A binder for this site on the Bacillota septum site-determining protein MinC faces a mixed chemical problem: it must cover nonpolar side chains on the target's β-strands while accommodating the polar and charged loops around them. All structures here, and all gains, losses and ties in binding, are computed rather than measured.

Target sequence: MTRETVNNSSSTKPSVDSGFPIELEGLVDDNTILVQRTLRSGQSICHDGNVVVMGDVNPGAEIVAAGNIIVMGALRGVVHAGAQGDNDALVLAFRLRPTQLRIANHITRPPEEEESDPDYPEVARIKNDVVTIETFNAQMK

Starting binder sequence: MSKLLKVFKNVLRVLIRRYDYLKNGEYDYDDNNIYFDGDDVSDDELIEILSKAIKFFKKMIKYLEQ

Here is the predicted structure of the unmutated complex.
Amino acid sequence: MTRETVNNSSSTKPSVDSGFPIELEGLVDDNTILVQRTLRSGQSICHDGNVVVMGDVNPGAEIVAAGNIIVMGALRGVVHAGAQGDNDALVLAFRLRPTQLRIANHITRPPEEEESDPDYPEVARIKNDVVTIETFNAQMK
Amino acid sequence: MSKLLKVFKNVLRVLIRRYDYLKNGEYDYDDNNIYFDGDDVSDDELIEILSKAIKFFKKMIKYLEQ
Repeated sequence: MTRETVNNSSSTKPSVDSGFPIELEGLVDDNTILVQRTLRSGQSICHDGNVVVMGDVNPGAEIVAAGNIIVMGALRGVVHAGAQGDNDALVLAFRLRPTQLRIANHITRPPEEEESDPDYPEVARIKNDVVTIETFNAQMK
Repeated sequence: MSKLLKVFKNVLRVLIRRYDYLKNGEYDYDDNNIYFDGDDVSDDELIEILSKAIKFFKKMIKYLEQ
């Protein structure tokens, strides 16, 4: 009954204290910044948390994050996730073509890809002490 | 798997809050997020990017939870 349609949800404020607690409340406190533009050559971000870029990261741009790095576009710059030693940090990009990718203390070379252009998001993370890249669009049907 | 799922849920929450702010103009929470606004992306373009990103993370979360 309290699912808003019956009780006049005119108060759409996040009254998380009065409704059913949703686990997402604790997740929002992970110190995430939202970069609402493409990072261009010569631009850099250093953040003590997670970084989400709403655009591309061009060659010559750099991101250093204590947490995760998510790029909603082509990642072609230099990125360092988990920069304070967090081996569980990840890097996600819609097109993962980094100049250099580092997670905690593990550096990987740029992918040796052919001229083909896979259009699926990829996630880099450490598995078994190795930076491993996985594609996330294989079985979305 | 739970670590990846938690990351995706956190990202989704941030995206939805920003999308709602841009669509509705309502700003009721300041979590000190840093927004680097520029001339590269208009609000209409950002809303479209956010909509696509939200759809993507919802699909990934659903996939990871099955």

The binder is a 66-residue miniprotein that meets MinC with two helices and a short strand. Each mutant is made from the incumbent, the best design so far, and all substitutions are in the binder.

K3Y+L46M replaces Lys3 in helix 1, which forms a salt bridge with target Asp88, and Leu46 in helix 2, which rests against target Gln36. The mutant is predicted to outperform the starting design and becomes the incumbent. Tyr3 lies against target Asp88 and hydrogen-bonds to target Asn68, while Met46 reaches target Met54 as well as Gln36. Broader contact at either position could explain the gain.

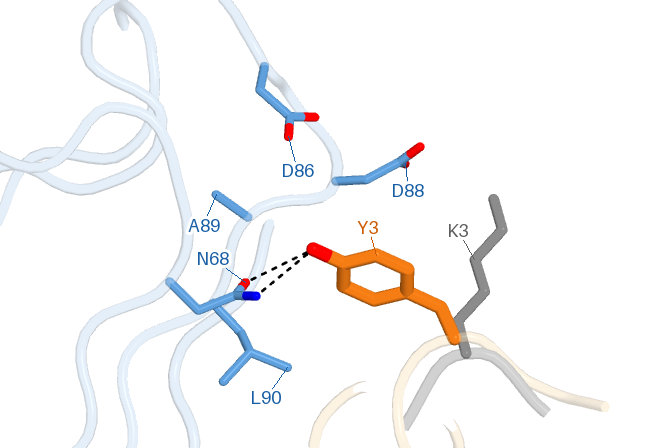
K3Y near target Asn68, Asp88 and Leu90, with the old side chain gray, the new one orange and target residues blue. Each close-up shows one of several predicted models, with close polar atoms joined by dashes; the text counts only contacts that most of the models share.

Y19L+D28V alters Tyr19 in helix 1 and Asp28 in a loop, neither in stable contact with MinC. Predicted binding stays level, and the incumbent is kept. The new side chains also fail to engage the target, which probably explains the tie.

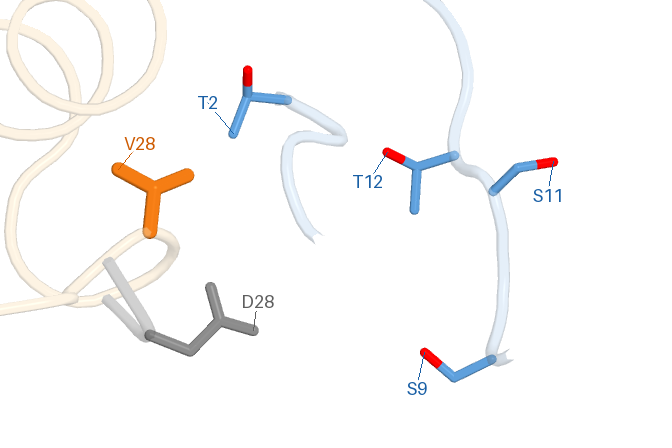
D28V, shown with target Thr2, Ser9, Ser11 and Thr12.

I34V+Y63I changes Ile34 in the strand, which touches target Gln36, and Tyr63 in helix 2, which touches target Ala138. The mutant is expected to come out ahead, and both substitutions are carried forward. Val34 now meets target Ile33, and Ile63 sits among target Tyr120, Phe136 and Ala138. The binder shifts, bringing its Ser2, Leu4 and Val14 against target Lys141, Met140 and Leu34, respectively, so better overall seating may contribute.

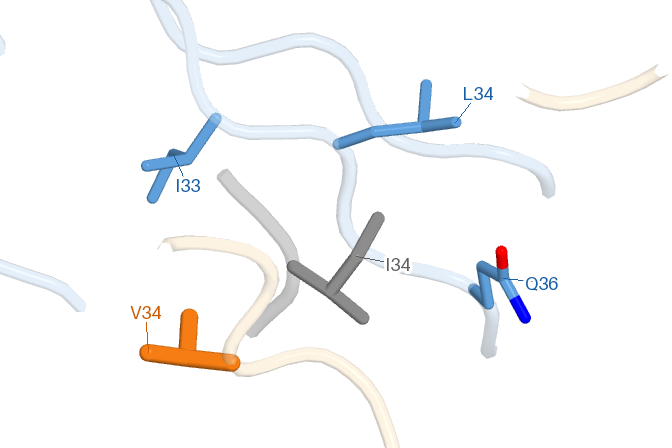
I34V beside target Ile33, Leu34 and Gln36.

L4V+I16M shortens Leu4, which contacts target Met140, and replaces Ile16, which grazes target Leu24. The prediction is steady binding, so neither is retained. The pose shifts, with Val4 still on target Met140 and Met16 making no lasting contact. A smaller aliphatic group seems sufficient at position 4.

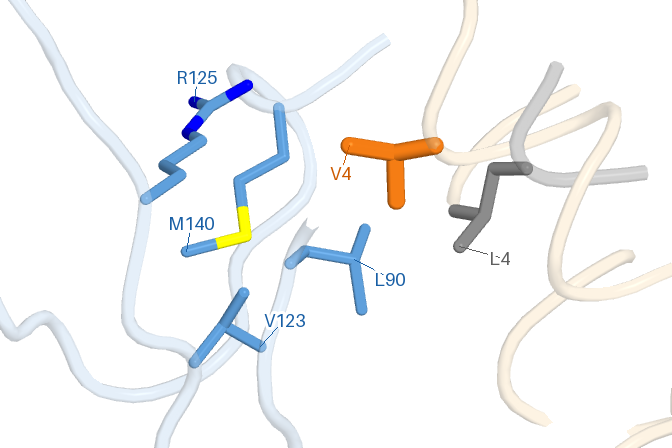
L4V with target Leu90, Val123, Arg125 and Met140.

R13I+F36L changes two marginal contacts, those of Arg13 with target Leu24 and Asp29 and of Phe36 with target Gln36 and Arg37. The computed effect is neutral, and the incumbent stands. Ile13 settles against target Phe20, Leu24 and Leu27, while Leu36 remains peripheral. Binder Lys58 and Ile61 lose target Ile22, perhaps cancelling the new nonpolar contact.

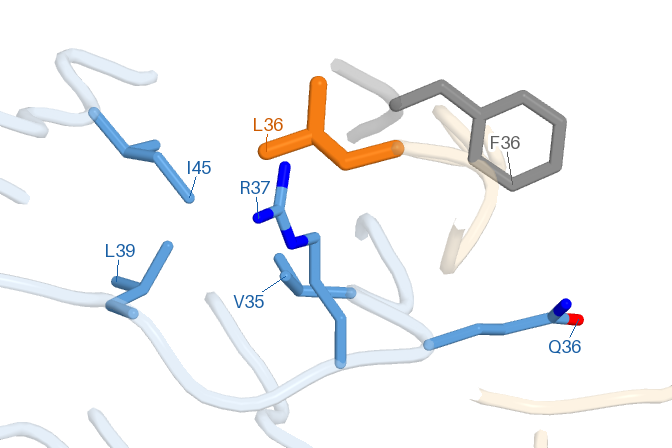
F36L near target Val35, Gln36 and Arg37.

L4H+L12I replaces Leu4, on target Met140, and Leu12, on target Phe20, Ile22 and Leu24. The incumbent is predicted to remain by far the better binder. His4 lies against target Leu90 and Arg125 instead, Ile12 only brushes the target, and binder Ser2, Val7 and Phe56 lose contacts. A polar ring in largely nonpolar surroundings may be costly, as may β-branching at helical position 12, but the two are not separated.

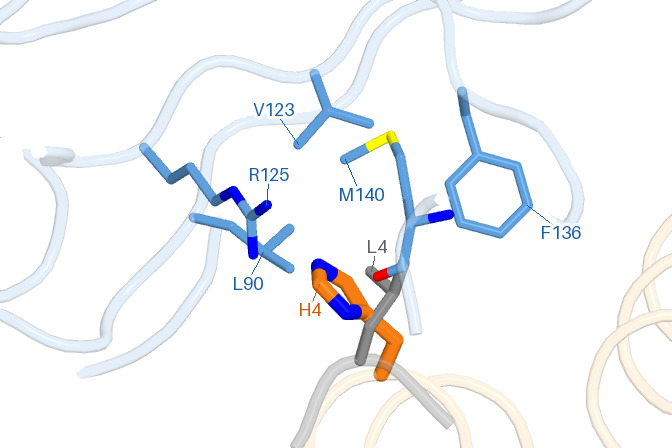
L4H among target Leu90, Arg125 and Met140.

K58R+K62Q changes Lys58, which lies on target Phe20 and Ile22, and Lys62, which skims target Ile22. Modelled binding stays level, and the pair is set aside. Arg58 retains target Ile22, and Gln62 just reaches target Pro21. Arginine presumably offers much the same long, charged side chain as lysine.

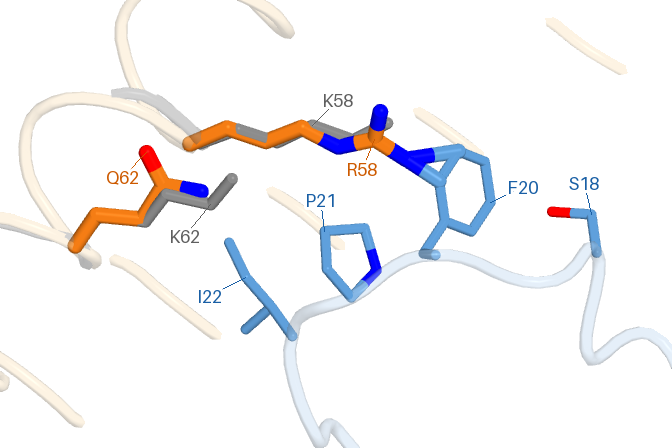
K58R+K62Q with target Ser18, Phe20, Pro21 and Ile22.

Y3L+N33S removes Tyr3, which hydrogen-bonds to target Asn68 and contacts target Asp88 and Leu90, along with Asn33, which has no stable partner. The mutant is expected to tie with the incumbent and is not adopted. Leu3 keeps only target Asp88, and Ser33 lightly touches target Leu34 and Gln36. The tyrosine hydrogen bond thus appears dispensable.

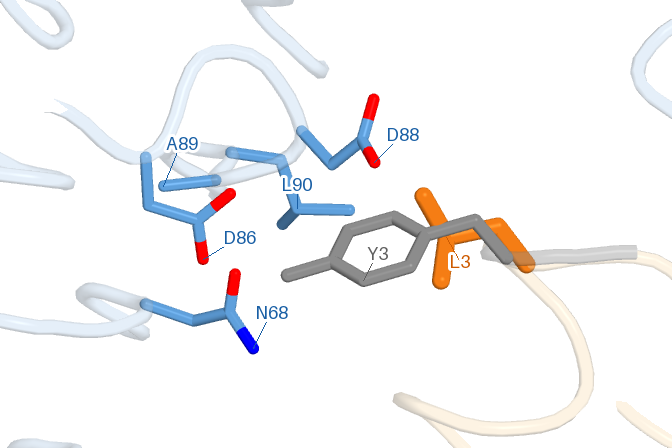
Y3L near target Asn68, Asp88 and Leu90.

F8M+K58L replaces Phe8, against target Leu92 and Phe136, and Lys58, against target Phe20 and Ile22. Steady binding is predicted, leaving the incumbent in place. Met8 retains target Phe136, whereas Leu58 disengages. Gains elsewhere, including a backbone hydrogen bond between binder Tyr35 and target Leu34, may compensate.

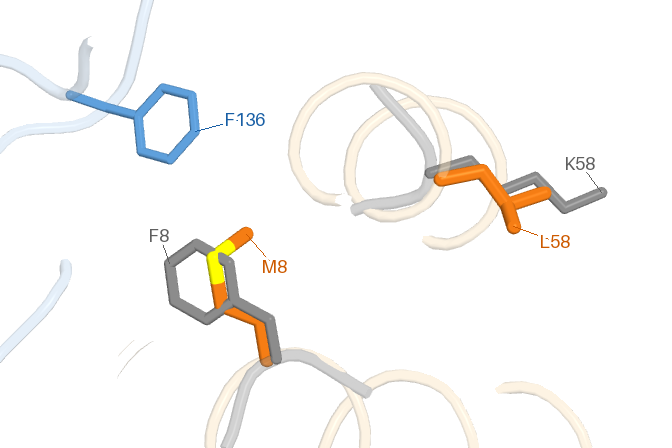
F8M+K58L with target Phe136, the old binder overlaid on the new pose.

N33K+K59R alters the unengaged Asn33 and also Lys59, which leans on target Tyr120. The computed effect is neutral, and neither is kept. Lys33 forms a backbone hydrogen bond with target Leu34, and Arg59 adds a hydrogen bond to target Tyr120. These bonds may do little more than replace ones made to water.

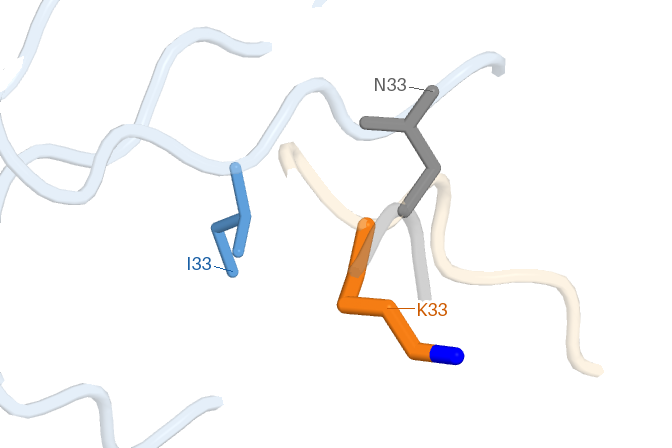
N33K with target Ile33, the old binder overlaid on the new pose.

R18Y+I63V changes Arg18, which contacts target Leu34 and hydrogen-bonds to target Gln36, and Ile63, which spans target Tyr120, Phe136 and Ala138. The incumbent is predicted to be the better binder and stays. Tyr18 keeps the Leu34 contact without the hydrogen bond, and Val63 no longer reaches target Tyr120. Either loss could matter, as could contacts lost by binder Leu50 and Phe56.

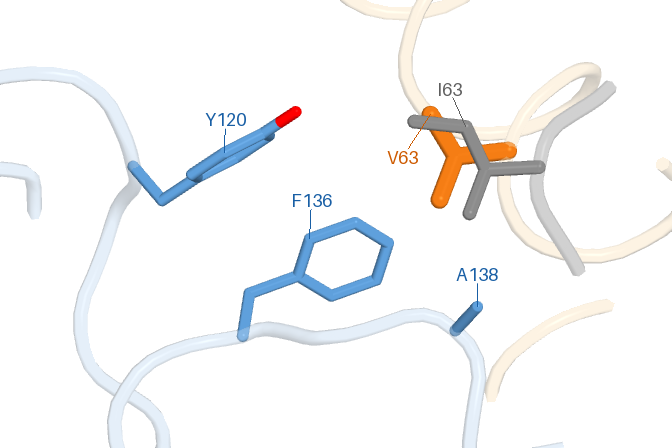
I63V among target Tyr120, Phe136 and Ala138.

F8L+R17K replaces Phe8, on target Leu92 and Phe136, and Arg17, which pairs with target Asp29. Predicted binding holds level, so the incumbent continues. Leu8 only grazes the same partners, and Lys17 loses the salt bridge. New contacts from binder Val11 to target Ile70 and binder Leu64 to target Ala138 may offset this.

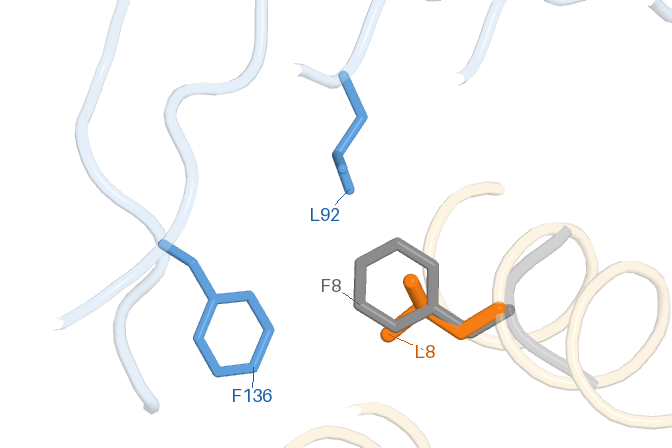
F8L beside target Leu92 and Phe136.

L15I+K62Y changes Leu15, which rests on target Met54, and Lys62, at the fringe of target Ile22. The mutant is expected to finish level with the incumbent and is not taken up. Ile15 makes only glancing contact with target Leu34, and Tyr62 has no stable partner, suggesting that the replaced side chains contribute little.

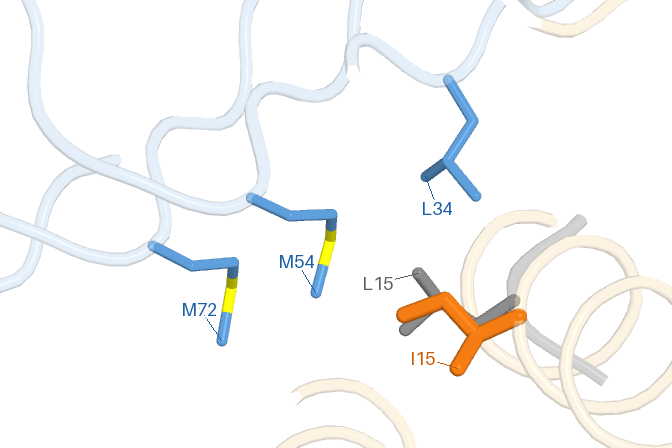
L15I with target Leu34, Met54 and Met72.

L15F+D40E enlarges Leu15, on target Met54, and lengthens Asp40, a loop residue without stable target contact. Tighter binding is predicted, and the mutant becomes the incumbent. Phe15 covers target Leu34, Val52, Met54 and Met72, while Glu40 forms a salt bridge with target Arg37. Binder Asn33 and Val34 also gain hydrogen bonds to target Thr32. The ring plausibly fills a nonpolar patch that leucine and isoleucine cannot span, and the longer acid may reach its partner more easily, though neither effect is isolated.

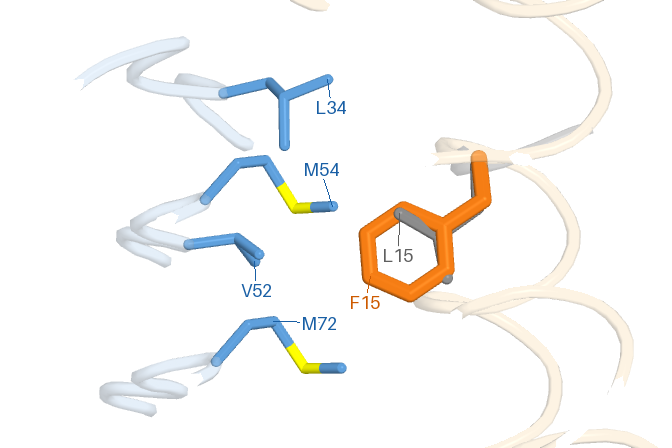
L15F with target Leu34, Val52, Met54 and Met72.

F36P+F57Y replaces Phe36, which now touches target Arg37 and forms backbone hydrogen bonds with target Leu34 and Gln36, and Phe57, on target Met72. The computed effect is strongly unfavorable, and both are discarded. Tyr57 keeps its contact, but Pro36 merely brushes target Arg37, and binder Asn33 and Val34 lose their bonds to target Thr32. Proline lacks an amide hydrogen and probably disrupts strand pairing, although a cost from the tyrosine hydroxyl cannot be excluded.

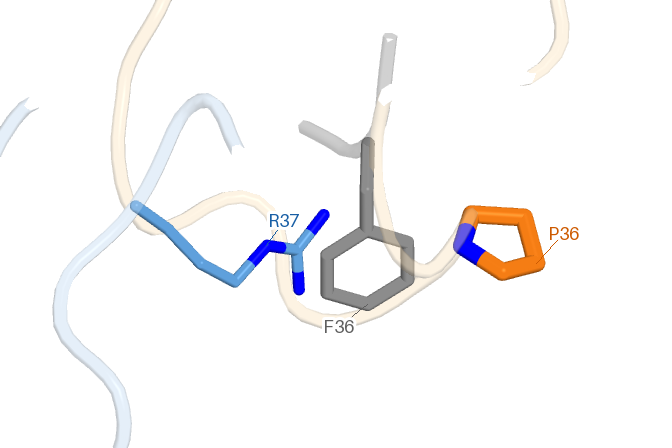
F36P with target Arg37, the old binder overlaid on the new pose.

K9F+F36L changes the same strand-paired Phe36 together with Lys9, which lies along target Leu24 and Leu27 and hydrogen-bonds to the backbone of target Glu23. The incumbent is predicted to bind better and is retained. Phe9 contacts target Phe20 and Leu24, and Leu36 touches target Gln36, but both positions lose their hydrogen bonds, and binder Glu40 and Val41 no longer lie against target Arg37. F36L is tolerated alongside R13I, where Phe36 is only loosely engaged, so the cost may arise from K9F or from the strand's closer pairing in this incumbent.

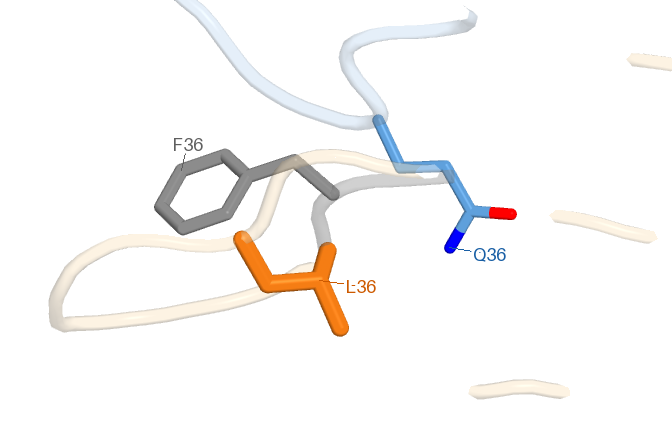
F36L with target Gln36, the old binder overlaid on the new pose.

The best design overall carries K3Y+L15F+I34V+D40E+L46M+Y63I. It is predicted to bind far better than the start, and its interface is modelled with confidence.

Final sequence: MSYLLKVFKNVLRVFIRRYDYLKNGEYDYDDNNVYFDGDEVSDDEMIEILSKAIKFFKKMIKILEQ

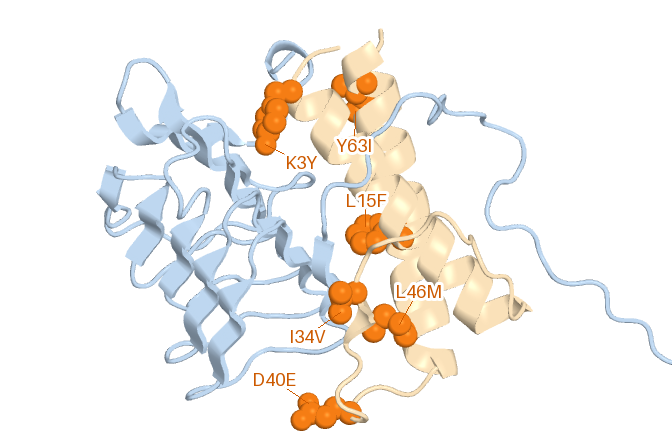
The final complex, with the target pale blue, the binder pale orange and side chains that differ from the start as orange spheres.

The predictions favor a binder that covers MinC's nonpolar strands and pairs with its backbone. An aromatic ring at binder position 15 suits target Leu34, Val52, Met54 and Met72, with binder Met46 also on Met54. Isoleucine at position 63 spans target Tyr120, Phe136 and Ala138, and leucine or valine at position 4 meets target Met140. Binder Val34 and Phe36 hydrogen-bond along the target backbone from Thr32 to Gln36, flanked by binder Arg18 on target Gln36 and a glutamate at position 40 opposite target Arg37.

Binder positions 8, 33, 58 and 62 appear tolerant of the replacements tried. As far as paired substitutions can show, the predictions most disfavor proline in the strand and disturbance of the aliphatic residues at positions 4 and 12. They also argue against shortening Ile63 or trading the hydrogen bonds of binder Lys9 and Arg18 for aromatic bulk.